Recognition of the biofilm protein TabA by a minibinder

The target is the toxin-antitoxin biofilm protein TabA from Verrucomicrobiota, or possibly one domain of it. Its site combines an exposed beta strand, a short N-terminal helix and neighboring loops, with nonpolar side chains lying beside charged ones.

The target sequence is: MAYAAEMLRPGSAAQSRIGLVGLGQTERIELAAGAFALDQAYEPKQRPDGFFESHRRYIDVQVIVAGEELMEVEDISRLTVALPYNPERDFIKYADTAVASVLRMRTGDVAIFYPEDGHMPSLYWRGSGLVRKTVVKVPVA

The starting binder, of 65 residues, is: MIIKFKSGYPATILINEDSGLVVPVFNYNPESDDVEIFIKAVAEGMKFVLEERKRLKELRKEREQ

Co-folded model of the target and the binder:
């Protein structure tokens, strides 16, 4: 978790690096112990373009570095699988649901999603614009 | 709800007892917060999620259907 704190520290090498990530791009950073980070920059999407997903091999540590977004979250036991597990991407896609819980994520917020946490991230919140986010992927085992 | 871990660092916990959802959210402010305390709190939060999720699933089963 040192990477998450470094990412939020003004003037750090990590923060400078994510500031250079181009709109719509993702940069992969290898970390210790099989962990890695995905440094991202994007404009939040409208909800109809979003989808619920989960991961089996990694825990998500999602760190909002700049901007804000909404995330919807629901336990995968309450979701219907739309695309089965893809082991190459470590990814399951789920059908939409109207009853998920909503998180409003602001700069400095860090949320932790386990494999049981189906999530629809990166959603537009009124007044939100460019988001810079890192997702630290921590191996489950 | 807001929980303080042994480190003293607060986290907001999203809990849905019906689904067993447990999601910790931290906010780190480098101007006011100690980085070592934050790192320890995140580790404690990850352990809390595993324990609380198991507890909620067991409680759900005990209520039977």
């Amino acid at each position: 978790m040192a990477y998450a704190a470094e990412m939020l520290r003004p003037g750090s090498a990590a923060q400078s690096r994510i500031g250079l990530v181009g709109l719509g791009q993702t940069e992969r950073i290898e970390l210790a112990a099989g962990a890695f980070a995905l440094d991202q920059a994007y404009e939040p999407k409208q909800r109809p373009d979003g989808f619920f997903e989960s991961h089996r091999r990694y825990i998500d540590v999602q760190v909002i570095v700049a901007g804000e977004e909404l995330m919807e979250v629901e336990d995968i036991s309450r979701l219907t699988v739309a695309l089965p597990y893809n082991p190459e991407r470590d990814f399951i896609k789920y059908a939409d649901t109207a009853v998920a819980s909503v998180l409003r994520m602001r700069t400095g917020d860090v949320a932790i999603f386990y494999p049981e946490d189906g999530h629809m991230p990166s959603l537009y919140w009124r007044g939100s614009g460019l988001v810079r986010k890192t997702v630290v992927k921590v191996p489950v085992a | 709800m807001i929980i303080k871990f042994k480190s003293g660092y607060p986290a907001t916990i999203l809990i849905n007892e019906d689904s067993g959802l447990v999601v910790p959210v931290f906010n780190y402010n480098p101007e006011s917060d100690d980085v070592e305390i934050f790192i320890k709190a995140v580790a404690e939060g990850m352990k809390f999620v595993l324990e609380e999720r198991k507890r909620l699933k067991e409680l759900r089963k005990e209520r039977e259907q």

The binder's third strand pairs with the target, and backbone hydrogen bonds join its Pro24, Phe26 and Tyr28 to TabA Ile112, Val110 and Gly108. Its helix stretches from TabA Met1 to TabA Tyr114 and Asp117. Each candidate is made from the best design so far, called the template, and compared with it. Residues belong to the binder unless assigned to TabA. However plausible they seem, the structures and binding effects described here are computed predictions, not measurements.

The first candidate has methionine in place of Tyr28 and methionine in place of Arg53, and it ranks lower. In the template, the loop residue Tyr28 rests against TabA Ala5 and Leu8, while Arg53 on the helix forms a salt bridge with TabA Asp117. Methionine supplies neither a ring nor a charge. Either loss could matter, but the candidate cannot be placed reliably on the target.

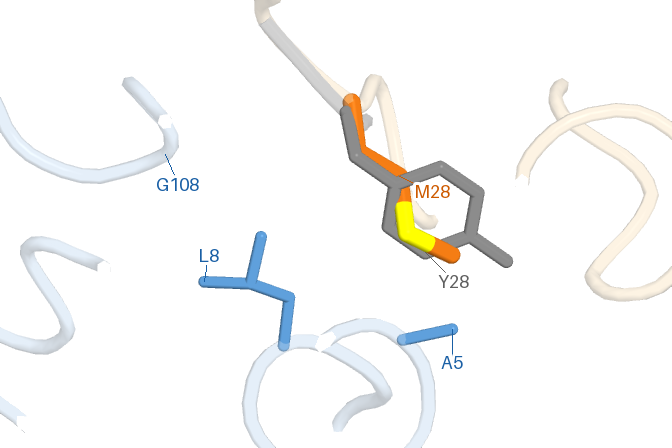
Methionine in place of Tyr28 near TabA Ala5, Leu8 and Gly108, with the old side chain gray, the new one orange and target residues blue. Throughout, dashed lines are the polar contacts of just the one model drawn; only those that persist from model to model count as bonds in the text.

With proline in place of Val49 and glutamate in place of Leu50, predicted affinity is far lower. Both original helix residues lie against TabA Tyr114, and no dependable arrangement emerges for their replacements. Proline lacks the amide hydrogen that a helix needs, which makes it the likelier cause.

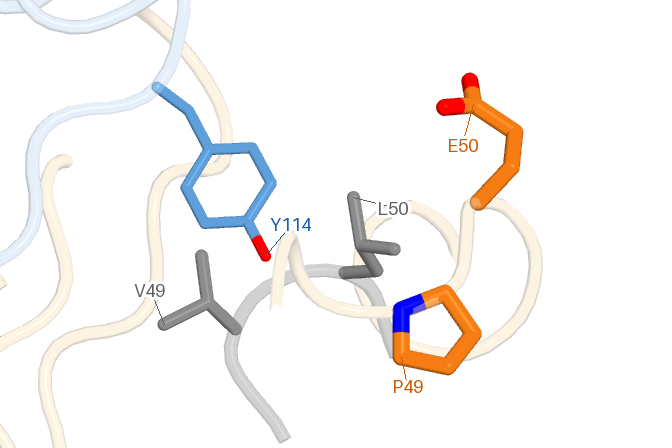
Proline in place of Val49 and glutamate in place of Leu50, overlaid on the template's pose beside TabA Tyr114.

Proline in place of Lys6, glutamate in place of Leu50 and lysine in place of Arg53 give a candidate that ranks higher. Position 6, in a loop, has no lasting contact either way. Glu50 keeps leucine's packing against TabA Tyr114 and adds a hydrogen bond to it. Lys53 retains the salt bridge to TabA Asp117, forms another with TabA Glu116 and also leans on the tyrosine. Long side chains with polar tips seem suited to this aromatic and acidic patch. All three edits enter the template.

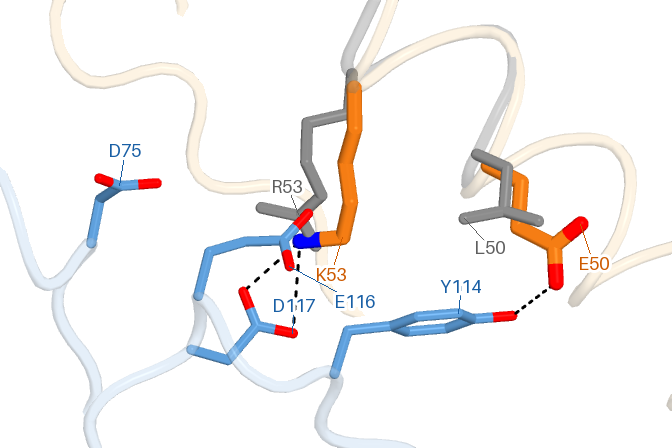
Lysine in place of Arg53 and glutamate in place of Leu50, with TabA Tyr114, Glu116 and Asp117.

The next candidate carries glycine in place of Val22 and methionine in place of Glu52. It ranks far lower. Position 22 only grazes TabA Asp117 in either form, and position 52 on the helix has no regular partner, so their own contacts explain little. Elsewhere, Lys53 loses its hold on TabA Glu116. Glycine may loosen the third strand, which the beta-branched valine would tend to keep extended.

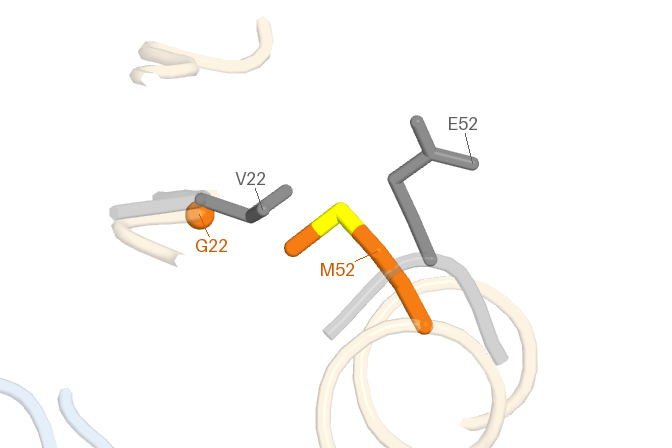
Glycine in place of Val22 and methionine in place of Glu52, with no target residue near enough to draw.

Lysine in place of Pro6, leucine in place of Glu50 and lysine in place of Leu59 are together predicted to be harmless, ranking about level with the template, which is kept. Leu50 gives up the hydrogen bond to TabA Tyr114 but still covers it, and positions 6 and 59 stay out of the interface. Since two of the three earlier edits are undone here, Lys53 becomes the likeliest source of that gain, although the edit at 59 prevents a clean comparison.

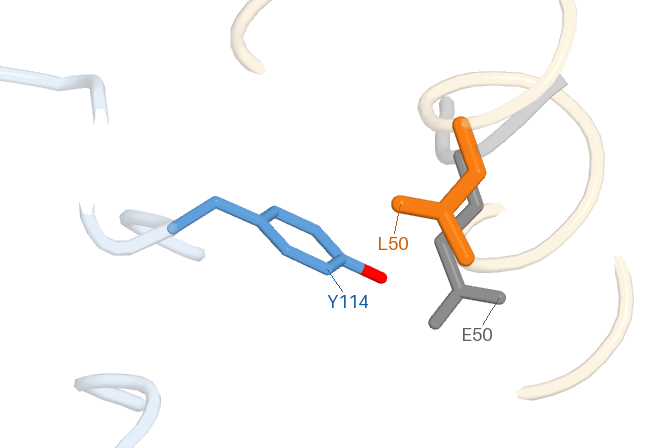
Leucine in place of Glu50, beside TabA Tyr114.

A candidate with lysine in place of Leu21, methionine in place of Pro24 and glutamate in place of Lys57 has much lower predicted affinity. On the third strand, Lys21 gains a salt bridge to TabA Glu74 and a hydrogen bond to TabA Ser101, but abandons leucine's contact with TabA Val73. Met24 keeps the backbone bond to TabA Ile112 without proline's packing. On the helix, Glu57 forfeits a salt bridge to TabA Glu116. Leu14 also leaves TabA Ser101 and Leu103. The new polar contacts apparently cannot repay these losses.

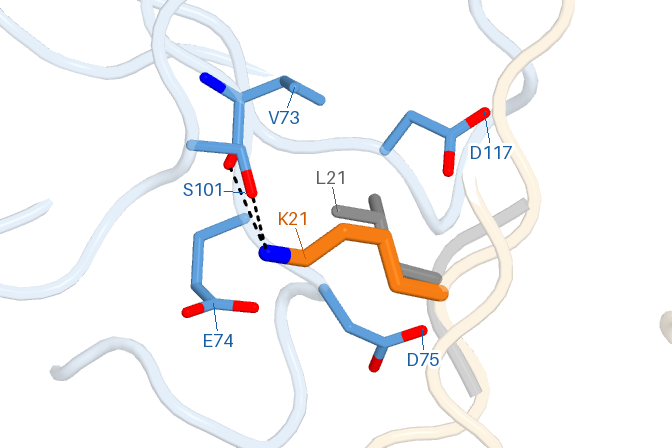
Lysine in place of Leu21, among TabA Val73, Glu74, Asp75 and Ser101.

Serine in place of Pro10, combined with methionine in place of Gly45, is predicted to be helpful. Position 10 on the second strand remains out of contact, and Met45 just brushes TabA Ile112, which glycine does not reach. Nearby, Phe26 settles against TabA Val110 and Asn27 gains a hydrogen bond to the backbone of TabA Gly108, though Lys53 loses its bridge to TabA Glu116. Removing proline from a strand and glycine from a helix may steady the fold. Both edits are carried forward.

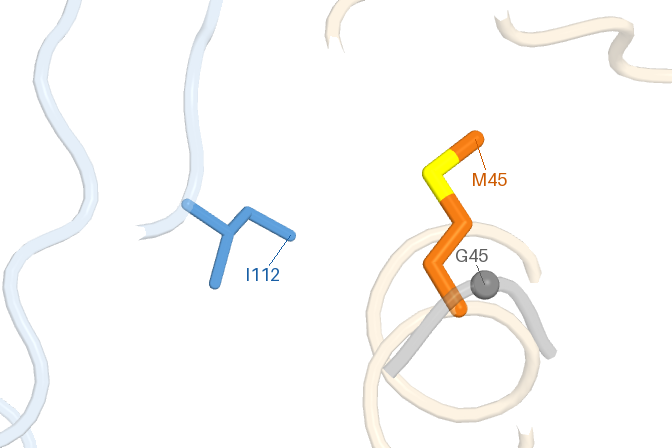
Methionine in place of Gly45, near TabA Ile112.

With aspartate in place of Asn16 and glutamine in place of Asp33, the candidate ranks higher. Asn16, on the second strand, hardly reaches TabA Arg78, whereas aspartate forms a salt bridge with it, despite the like charge of TabA Glu74 close by. Loop position 33 has no persistent contact before or after. The ion pair is a plausible explanation, although the edits are not tested separately, and both join the template.

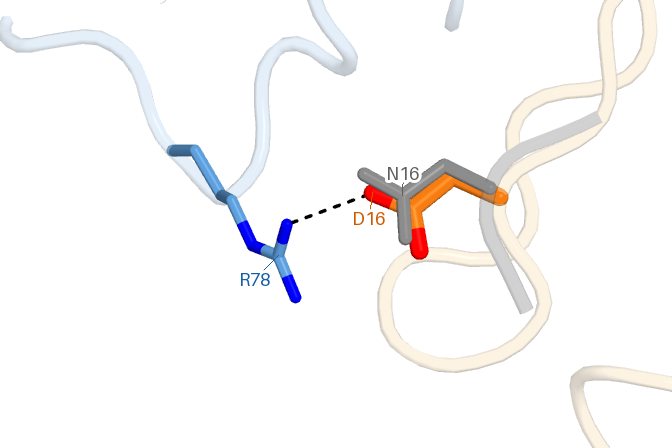
Aspartate in place of Asn16, beside TabA Arg78.

Next come threonine in place of Ser19, leucine in place of Asn27 and glutamine in place of Pro30, and predicted affinity is far lower. Thr19 meets TabA Asp75 and Arg78 much as serine does. Leu27, however, cannot make asparagine's hydrogen bonds to TabA Asp109 and the backbone of TabA Thr107 and Gly108. In the following loop, Gln30 loses proline's contact with TabA Leu8 and Arg9. The damage probably lies at this end of the paired strand.

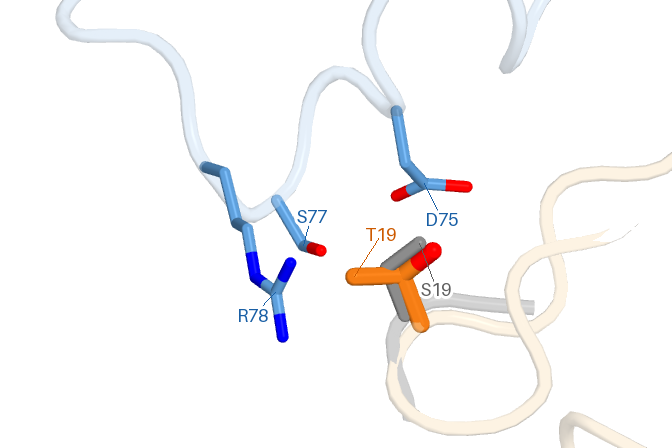
Threonine in place of Ser19, with TabA Asp75, Ser77 and Arg78.

Histidine in place of Asp16, phenylalanine in place of Leu21 and glycine in place of Met46 are predicted to be very harmful together. The modelled complex is too uncertain to show new contacts. In the template, Asp16 pairs with TabA Arg78, Leu21 fits against TabA Val73, Asp75 and Asp117, and Met46 lies on TabA Tyr114. Lost charge, added bulk and a weakened helix could each contribute.

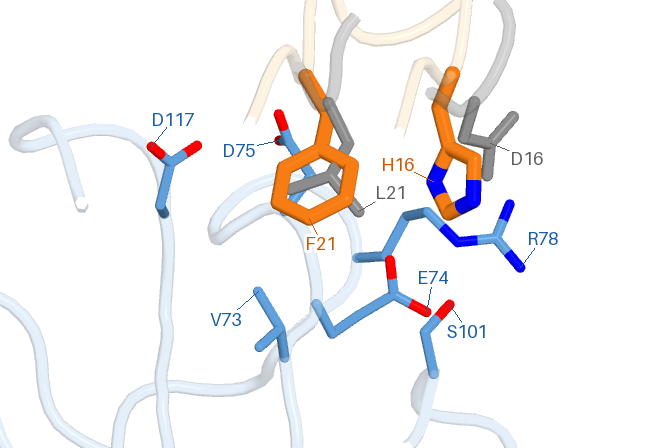
Phenylalanine in place of Leu21 and histidine in place of Asp16, near TabA Val73, Glu74, Asp75 and Arg78.

The candidate with isoleucine in place of Phe26 and methionine in place of Val49 ranks much lower. Ile26 preserves the backbone bond to TabA Val110 but loses the ring's packing there, and the adjacent Asn27 no longer rests on TabA Gly108. Met49 keeps contact with TabA Tyr114 and also reaches TabA Ile112. A poorer fit along the strand may outweigh that addition, or the longer methionine may carry its own cost.

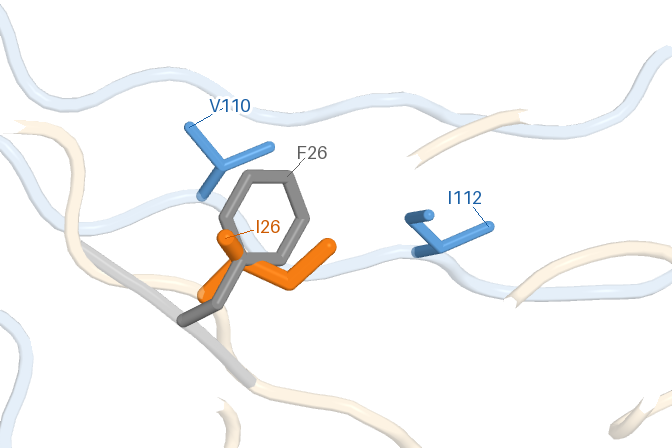
Isoleucine in place of Phe26, with TabA Val110 and Ile112.

Tyrosine in place of Val23 and isoleucine in place of Met45 leave predicted affinity far lower. In the template, Val23 sits against TabA Phe113 and Asp117, while Met45 is only at the fringe of the interface. No trustworthy binding geometry results, so it is only an inference that tyrosine is too large for valine's space.

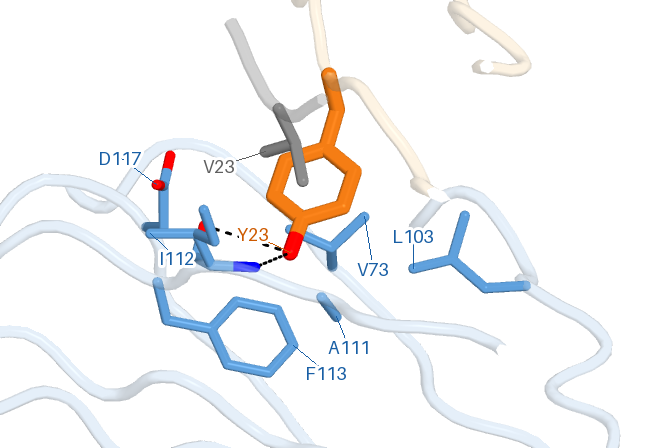
Tyrosine in place of Val23, among TabA Val73, Leu103, Phe113 and Asp117.

With threonine in place of Leu14 and leucine in place of Asn27, the candidate ranks lower. The shorter threonine, on the second strand, scarcely reaches TabA Ser101 and Leu103, which leucine covers. Leu27 again lacks asparagine's hydrogen bonds, and Tyr28 loses its backbone bond to TabA Gly108. Both candidates containing Leu27 fall behind, suggesting a need for a polar group there, although neither isolates the edit.

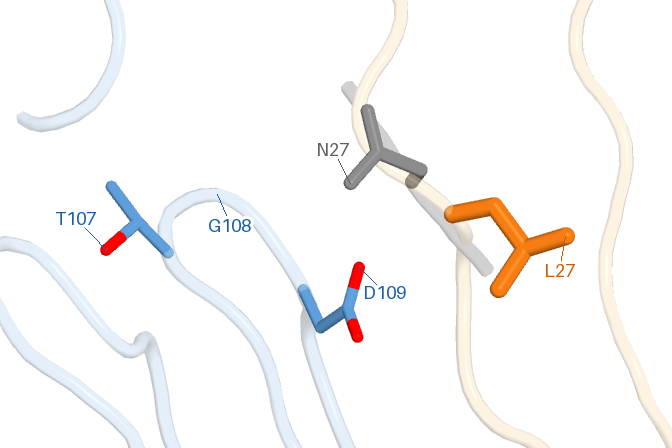
Leucine in place of Asn27, beside TabA Thr107, Gly108 and Asp109.

Another candidate combines tyrosine in place of Val23 with leucine in place of Glu50, and it ranks far lower. Its position on the target is unresolved. Leucine cannot make glutamate's hydrogen bond to TabA Tyr114, but that exchange is tolerated in an earlier candidate. Suspicion therefore falls on Tyr23, which may crowd the surface around TabA Phe113 in both candidates that carry it.

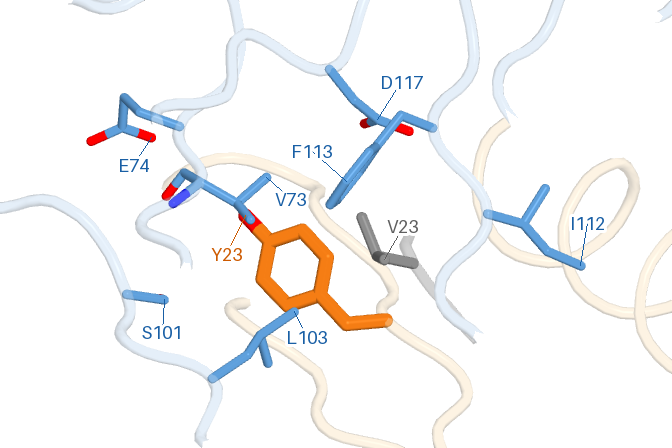
Tyrosine in place of Val23, with TabA Val73, Ile112, Phe113 and Asp117.

Leucine in place of Pro24, glutamate in place of Ile39 and isoleucine in place of Met45 are predicted to be strongly harmful as a set. The local contacts do not account for this well. Leu24 keeps both the backbone bond and the packing with TabA Ile112. Glu39, on the helix, still lies against TabA Met1 and Ala2 and adds a hydrogen bond to the latter's backbone, while Ile45 loses only a glancing contact. Farther away, Asp16 loses its bridge to TabA Arg78, perhaps because the binder sits differently.

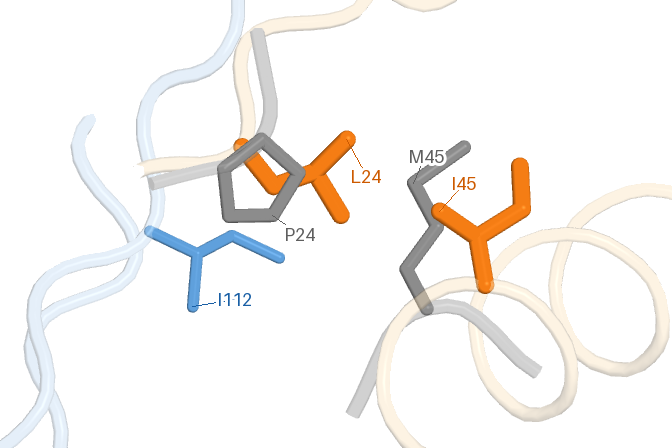
Leucine in place of Pro24 and isoleucine in place of Met45, near TabA Ile112.

For alanine in place of Pro24 with isoleucine in place of Phe26, predicted affinity is lower. Ala24 loses both the packing and the backbone bond with TabA Ile112, whereas Ile26 this time keeps both with TabA Val110. Proline's ring may hold the strand in a shape suited to pairing, which would fit the lower rank of every candidate that replaces it, though all carry other edits.

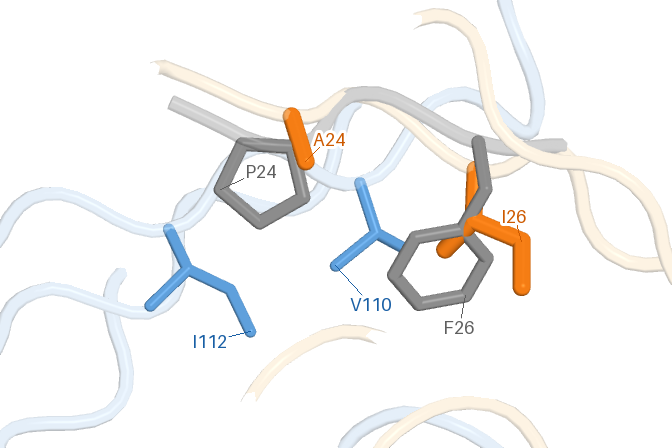
Isoleucine in place of Phe26 and alanine in place of Pro24, with TabA Val110 and Ile112.

A candidate bearing leucine in place of Asp16, arginine in place of Val25 and tryptophan in place of Glu50 ranks far lower. Leu16 cannot form the bridge to TabA Arg78. Arg25 keeps valine's contact with TabA Met105 and bonds to the backbone of TabA Arg104, but leaves TabA Leu103 and brings its charge near TabA Arg106. Trp50 merely skims TabA Tyr114, where glutamate both packs and bonds. Each edit gives something up, so the cost may be shared.

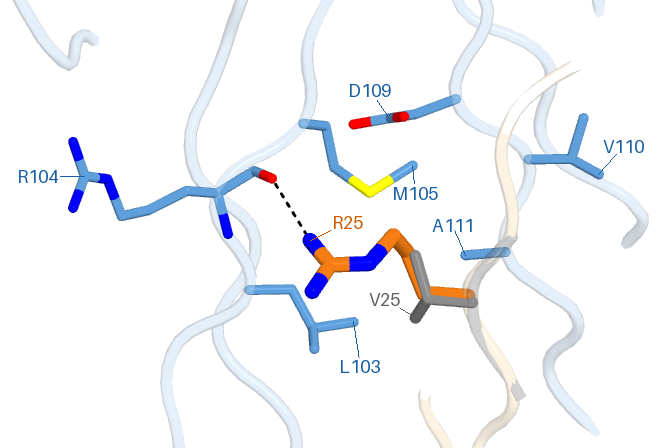
Arginine in place of Val25, among TabA Leu103, Arg104, Met105 and Asp109.

The best design is thus the eighth candidate, which carries Pro6, Ser10, Asp16, Gln33, Met45, Glu50 and Lys53. It ranks far higher than the starting binder, and its interface is predicted with confidence.

Its sequence is: MIIKFPSGYSATILIDEDSGLVVPVFNYNPESQDVEIFIKAVAEMMKFVEEEKKRLKELRKEREQ

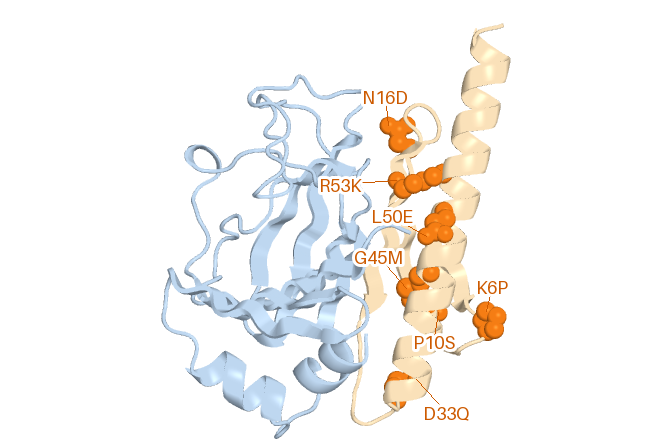
The final complex, with TabA pale blue, the binder pale orange and the side chains that differ from the start as orange spheres.

The predictions favor a binder that pairs a well-ordered strand with TabA from Gly108 to Ile112. Along that strand they prefer modest nonpolar side chains at Leu21, Val23 and Val25, proline at 24, an aromatic ring at 26 and a hydrogen-bonding asparagine at 27. Leu14 covers TabA Leu103, while Tyr28, Pro30 and the nonpolar start of the binder's helix meet the target's N-terminal segment. Farther along the helix, Met46, Val49 and either glutamate or leucine at 50 surround TabA Tyr114. Complementary charges complete the interface, with Asp16 facing TabA Arg78, and Lys53 and Lys57 facing TabA Asp117 and Glu116.

Because the edits come in groups, the warnings are inferences too. The predictions disfavor a bulky ring at 23, positive charge at 21 or 25, leucine at 27, and new glycines or prolines within the paired strand or the helix. They give little reward to an added polar contact when established contacts are lost with it.